# Fitting a nanobody to the Sin1 PH domain

A leucine sits near the start of the target's last helix, a hydrophobic side chain with a charged glutamate next door. The target is the SIN1-type PH domain of Sin1, a subunit of target of rapamycin complex 2 in *Schizosaccharomyces pombe*, and the binder is a nanobody of 122 residues.

Target sequence: TYQEFLVWKRQPVSFMGRHERLLAIDGEYVHIMPSESKNIFETPKTSSIHAGSIILCKQSKKSPCNFKMIVSKNRETKRYDFEVLSALEAAIIVSRIRALMN

Starting nanobody: QWQLVESGGGLVQAGGSLRLSCTASGFTFSIYNMGWYRQTAGNEREWVAAISYDGYTPYADSVKGRFTISRDNAKNTVYLQMNSLKPEDTAVYYCAAHPGGGIRGLRGLEYWGQGTPVTVSS

Here is the predicted structure of the unmutated complex.
């Protein structure tokens, strides 16, 4: 079942802040998309992550509005750190992603 | 105009059970994610349980195995069955709703009820 969430992708260096994104979950992929896409003259920057490449997805106990996702592809790992508006939303996102990983 | 109304709170002995209800109006309930928070005096609200519109039900570690969240879309109602209650479950319980189902226009919006107090005596 398709669902979209408003998230903020945290940057590895704190002074760079955080970037607003749409996180979409379908039956196979997690898509990280610009929060607002315009017409065809923009180059859309969507990252599409197959659930099979996700090795960890976990809500933070200290900061329950935060969760992380670790992706392994071609011997490389990438860590995503996300913030959402509520702990409820973070819990649902993590639950849905973990269900796809199984 | 949207509304969330909690009910079912009260006084109960430790080890007992309560069932909370939250009835929604003014929005399309079946496409909203629902959940419960609780709050004690002087503390921030703590997330307790959630249920997505399509059936995922995560719980906080402190309530896993004792609390069960469910929904009835025909009645626009979400429930929290609380079993094996402990004095530390004493709090005001709040229902919350968050848009799901690809509703971009309402993204980031979360609705809250007025709360229903629960007291668990030892």
């Amino acid at each position: 079942t398709y669902q979209e969430f408003l998230v903020w992708k945290r940057q590895p260096v704190s002074f760079m802040g955080r970037h607003e994104r749409l996180l979409a979950i379908d039956g196979e992929y997690v898509h990280i998309m610009p929060s607002e896409s315009k017409n065809i003259f923009e180059t859309p920057k969507t990252s599409s992550i197959h659930a099979g490449s996700i090795i960890l997805c976990k809500q933070s106990k200290k900061s329950p509005c935060n969760f992380k996702m670790i992706v392994s592809k071609n011997r490389e790992t990438k860590r995503y750190d996300f913030e959402v508006l509520s702990a409820l939303e973070a819990a649902i996102i993590v639950s849905r992603i973990r269900a796809l990983m199984n | 105009q949207w509304q969330l109304v909690e009910s079912g709170g009260g006084l109960v002995q430790a080890g007992g059970s309560l069932r909370l209800s939250c009835t929604a109006s003014g929005f399309t309930f079946s496409i909203y994610n629902m959940g419960w928070y609780r709050q004690t005096a002087g503390n921030e609200r703590e997330w307790v349980a959630a249920i997505s519109y399509d059936g995922y039900t995560p719980y906080a570690d402190s309530v896993k195995g004792r609390f069960t969240i469910s929904r009835d879309n025909a009645k626009n109602t979400v429930y929290l069955q609380m079993n094996s209650l402990k004095p530390e479950d004493t709090a005001v319980y709040y229902c919350a709703a968050h848009p799901g189902g690809g509703i971009r226009g309402l993204r980031g919006l979360e609705y809250w009820g007025q709360g229903t107090p629960v007291t668990v005596s030892s």

All structures and mutation effects here are inferred by computation rather than measured. Residues are numbered sequentially along each chain, without an antibody numbering scheme. Each variant adds a mutation to the current lead, the best design so far.

## CDR2 and the end of CDR3

D54T replaces a negatively charged aspartate in the binder's CDR2 loop with a neutral threonine. The starting nanobody has no reliable position on the target, so Asp54 has no contacts we can assign. The prediction places D54T level with the current lead, and both fare poorly. The variant cannot be placed either, and Asp54 stays.

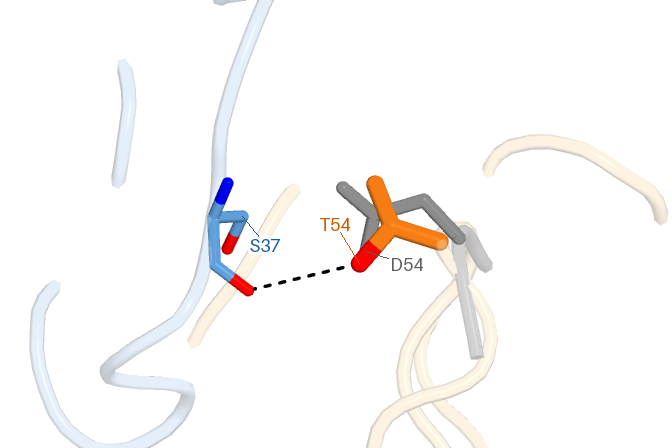
D54T is shown with target Ser37 and the old binder overlaid on the new pose, with the old side chain gray, the new one orange and the target blue. Only one of the repeated predictions is pictured each time, with dashes for its possible hydrogen bonds; a bond that most other predictions lack is treated as absent in the text.

Y56W exchanges a CDR2 tyrosine, whose partners are likewise unknown, for the larger tryptophan. This variant should bind about as poorly as the current lead. The extra aromatic surface brings no dependable pose, and the mutation is dropped.

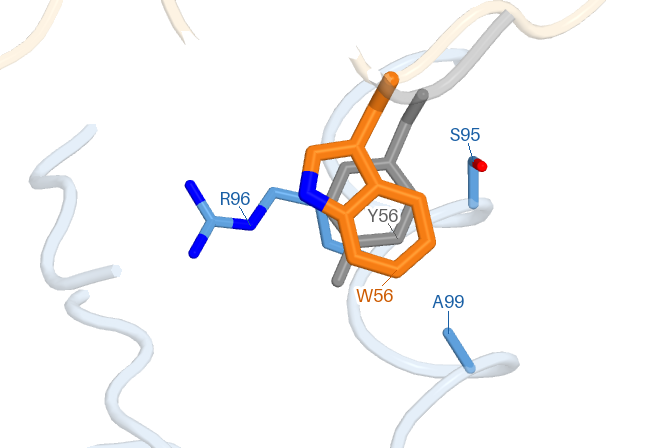
Y56W is shown with target Ser95, Arg96 and Ala99.

E110Y puts an aromatic ring in place of a glutamate near the end of the binder's CDR3, again with no established contacts to go on. Adding it should make no difference to binding. The complex remains undefined, so the starting sequence is still the current lead.

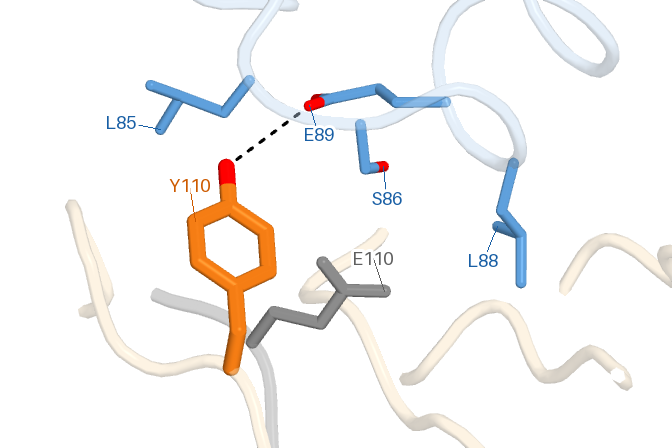
E110Y is shown with target Leu85, Ser86, Leu88 and Glu89.

## The middle of CDR3

Consider R104H, which turns a long, positively charged arginine into a compact, mostly neutral histidine. Binder Arg104 has no trustworthy contacts in the starting model. The mutation is predicted to help binding, and this variant becomes the current lead.

The nanobody now takes a definite pose, in which His104 only brushes target Glu4 and Leu22. Such light contacts do not explain the gain. Removing the arginine's length or charge may matter more than anything the histidine adds.

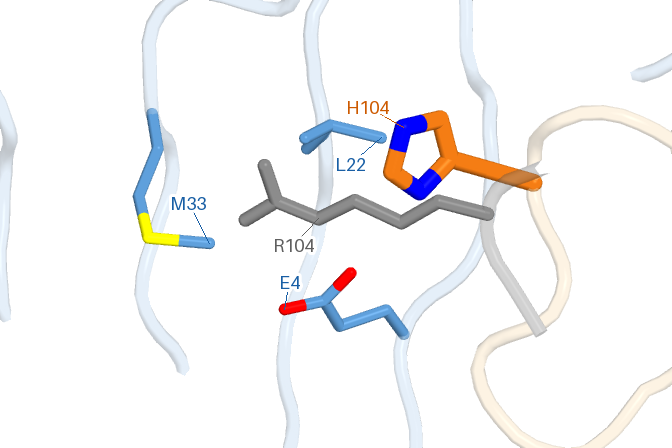
R104H is shown with target Glu4, Leu22 and Met33.

## Along the target helix

S52W puts the largest side chain at a CDR2 position where a small serine rests against Ile92 of the target helix. The prediction places S52W below the current lead. With Trp52 the nanobody no longer docks convincingly. A likely reading is that serine already fills the space beside the helix, leaving no room for an indole ring.

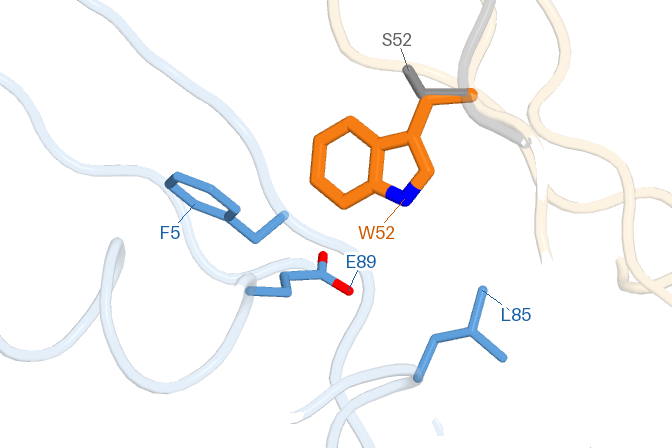
S52W is shown with target Phe5, Leu85 and Glu89, with the old binder overlaid on the new pose.

H98A trims a CDR3 histidine to a methyl group. In the current lead, binder His98 forms a hydrogen bond with target Ser86, just before the helix, and lies against target Leu88, the leucine near the helix's start. The H98A variant should bind less tightly. Its pose is uncertain, plausibly because alanine offers no side-chain hydrogen bond and much less surface for Leu88 to meet.

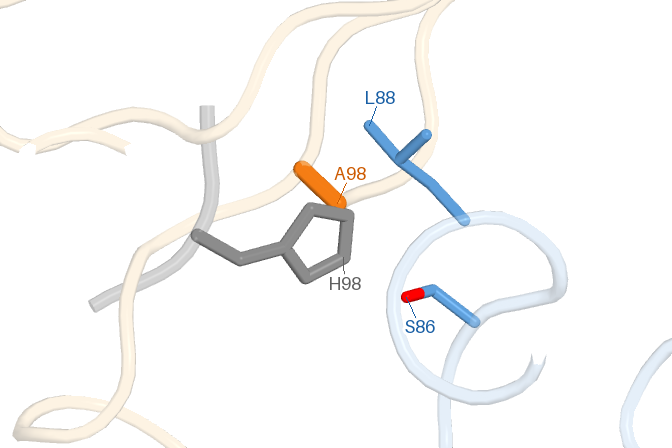
H98A is shown with target Ser86 and Leu88.

P58K replaces a CDR2 proline that nestles among target Ala91, Ile92 and Ser95, on neighboring turns of the helix. Adding this mutation should weaken binding. No reliable contacts emerge for Lys58. Proline's compact ring probably suits this shallow surface, whereas lysine is long and flexible, and its charge is costly to bury.

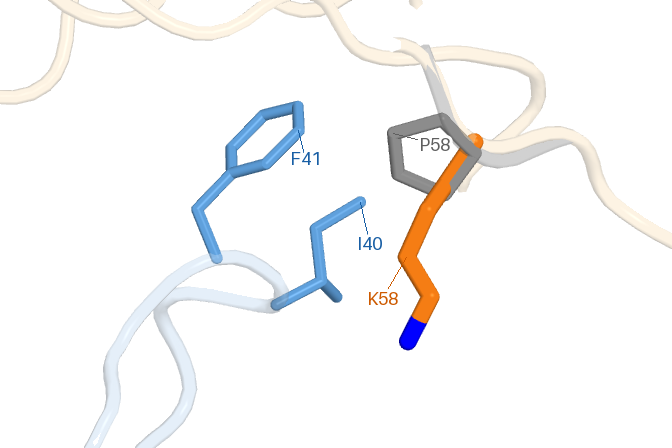
P58K is shown with target Ile40 and Phe41, with the old binder overlaid on the new pose.

Now take H98N, which returns to the binder histidine touching target Ser86 and Leu88 and substitutes a smaller polar amide. It is predicted to hurt binding, and the docking becomes doubtful. Asparagine can form hydrogen bonds, so that ability alone seems insufficient here. Like alanine, it may offer too little surface against Leu88.

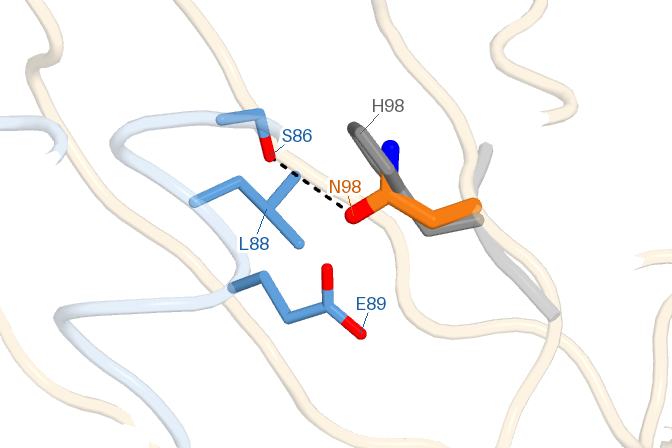
H98N is shown with target Ser86, Leu88 and Glu89.

N33T moves to CDR1, where binder Asn33 leans on target Ile92. The prediction ranks this variant below the current lead, and no clear pose survives. Threonine's methyl group might seem a good partner for isoleucine, but its branch lies close to the backbone and may fit the space less well. The current lead still carries only R104H.

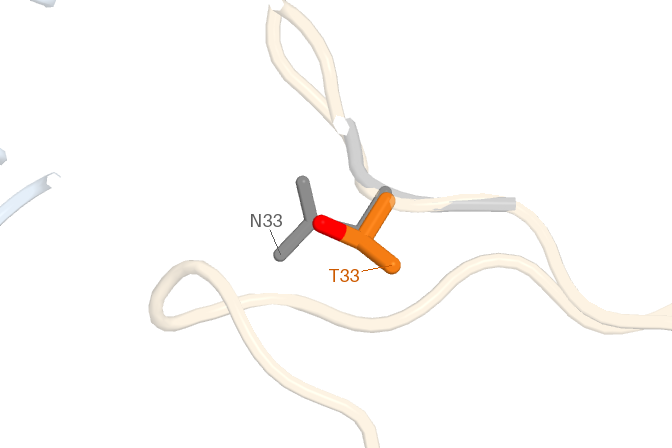
N33T is shown with the old binder overlaid on the new pose and no target residue close enough to draw.

## CDR3 beside the target's first strand

G100N adds an amide side chain to binder Gly100, whose backbone forms a hydrogen bond with target Gln3. The variant should bind less tightly than the current lead. Asn100 cannot be located reliably against the target. It may alter the local shape of the loop, although there are no contacts to confirm that.

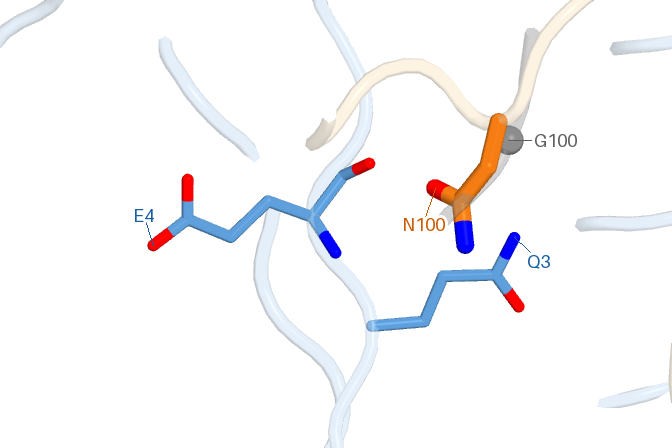
G100N is shown with target Gln3 and Glu4.

G100Q changes the same glycine, with its backbone bond to target Gln3, to an amide one carbon longer. Adding it should leave binding about the same, and the current lead is kept. The pose is uncertain here too, so contacts do not explain why glutamine fares better than asparagine. The pair does caution against concluding that only glycine fits.

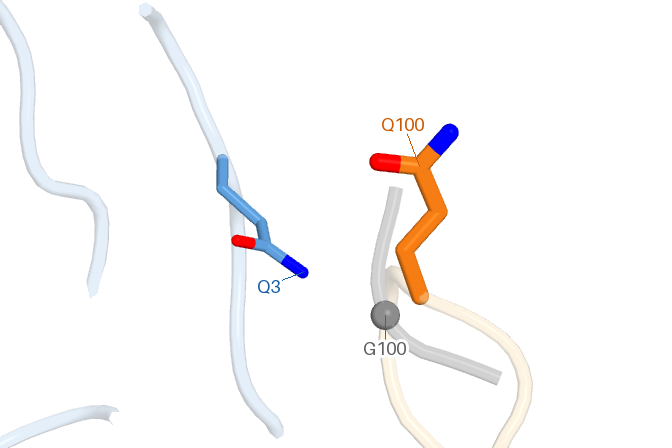
G100Q is shown with target Gln3.

Next comes G101N, at the neighboring binder glycine, which only grazes target Gln3. This mutation is expected to hurt binding. The variant has no settled position on the target. Since Gly101 makes so little contact, its value may lie in the backbone shapes it allows.

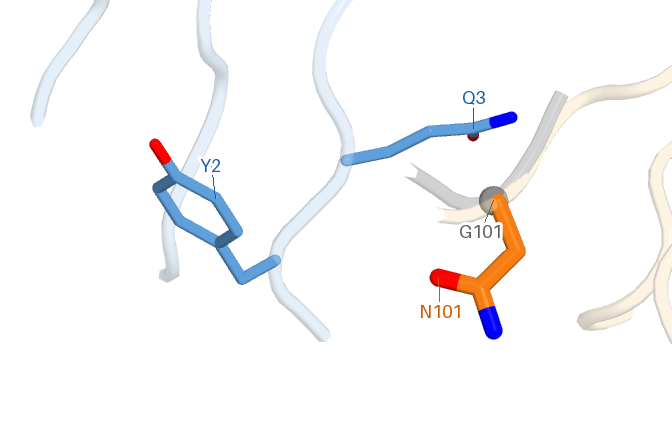
G101N is shown with target Tyr2 and Gln3.

## The flanks of CDR3

A96W greatly enlarges binder Ala96, at the base of CDR3, where it makes slight contact with target Leu88. The prediction puts A96W below the current lead, and the pose becomes unreliable. A light contact does not guarantee an empty pocket, and tryptophan may crowd either Leu88 or the nanobody's own side chains.

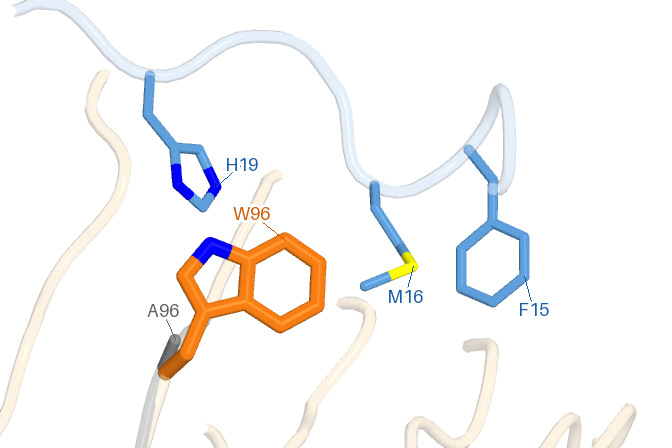
A96W is shown with target Phe15, Met16 and His19, with the old binder overlaid on the new pose.

G108F adds a hydrophobic ring on the other flank, where binder Gly108 just reaches target Leu85. This variant should bind less tightly than the current lead. Phenylalanine often pairs well with leucine, but no dependable complex forms in the model. The loop may need glycine's small size or flexibility at this point.

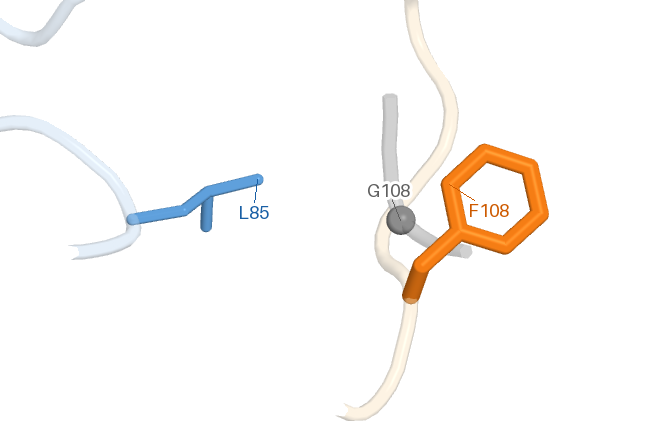
G108F is shown with target Leu85.

## From the first strand back to the helix

Y53S removes the aromatic ring of binder Tyr53, a CDR2 residue that lies against target Gln3. Adding this mutation should tighten binding, and it joins R104H in the current lead.

Ser53 makes only faint contact with Gln3, and the backbone hydrogen bond from binder Gly100 to that residue disappears. The lost contacts do not account for an improvement. One possibility is that the smaller side chain lets the rest of the nanobody settle more comfortably on the helix.

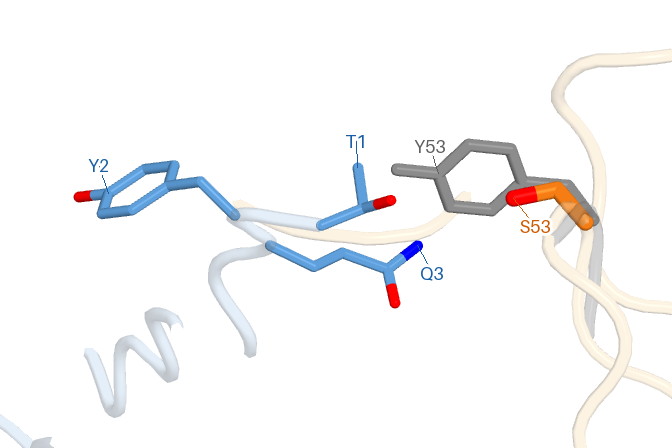
Y53S is shown with target Thr1, Tyr2 and Gln3.

Consider P58N, which puts a neutral polar residue in place of the binder proline seated on target Ala91, Ile92 and Ser95. It is predicted to hurt binding severely, and the nanobody loses its defined pose. Since both lysine and asparagine fare worse here, charge alone is unlikely to be the cause. Both remove proline's nonpolar ring and its restraint on the backbone.

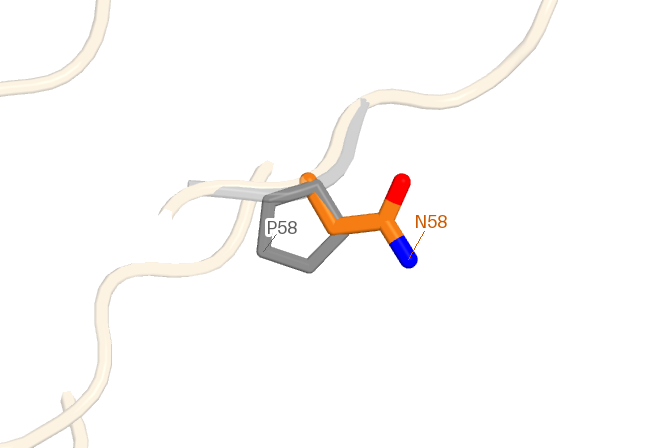
P58N is shown with the old binder overlaid on the new pose and no target residue near enough to draw.

H98L makes binder position 98 purely hydrophobic. In the current lead, which now includes Y53S, His98 only skims target Ser86 and Leu88. The prediction places H98L far above the current lead, and the mutation is kept.

Leu98 presses against target Leu88 and Glu89, while binder Tyr37 loses a hydrogen bond to the backbone of Leu88. The likely gain is a closer nonpolar fit that outweighs the lost bond. That would agree with alanine being too small and asparagine too polar, although those variants lack Y53S and are not exact comparisons.

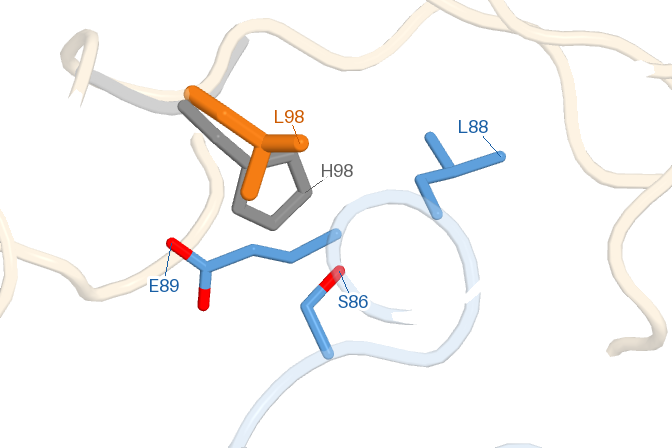
H98L is shown with target Ser86, Leu88 and Glu89.

## The whole interface

The best design carries Y53S, H98L and R104H. It is predicted to bind far better than the starting nanobody, with moderate confidence in the modelled interface.

Final nanobody: QWQLVESGGGLVQAGGSLRLSCTASGFTFSIYNMGWYRQTAGNEREWVAAISSDGYTPYADSVKGRFTISRDNAKNTVYLQMNSLKPEDTAVYYCAALPGGGIHGLRGLEYWGQGTPVTVSS

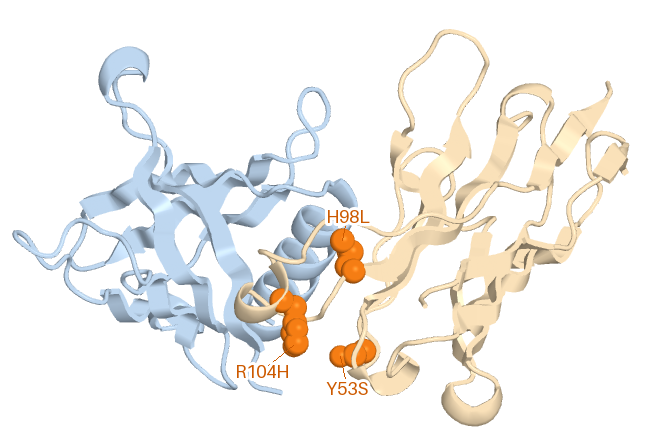
The final complex is shown with the target pale blue, the binder pale orange and the side chains introduced by Y53S, H98L and R104H as orange spheres.

The predictions favor a binder that covers the target helix closely, especially Leu88 and Ile92. Binder Leu98, Ala50 and the framework residues Tyr37 and Trp47 gather around target Leu88, with Trp47 also reaching target Gln59, Ala87 and Ala91. Binder Asn33, Ala50, Ser52 and Pro58 surround target Ile92. Farther along, binder Tyr56 lies across target Ser95, Arg96 and Ala99.

Polar contacts border this patch. Binder Tyr37 and Glu110 form hydrogen bonds with target Ser86, and binder Asp54 forms one with target Thr1 as well as a salt bridge with target Arg96. Binder Asp61 pairs with target Lys61, and binder Gly102 bonds backbone to backbone with target Glu4. No variant tests these bonds in a well-defined complex, so their individual worth is uncertain.

For side chains, the predictions favor a medium-sized hydrophobic residue at binder position 98, proline at 58, serine over tyrosine at 53 and histidine over arginine at 104. They also favor keeping Asn33 and Gly101. They argue against large aromatics at 52, 96 and 108, alanine or asparagine at 98, flexible polar residues at 58, and asparagine at 100. Above all, they favor a snug nonpolar fit against the helix, even at the cost of a hydrogen bond.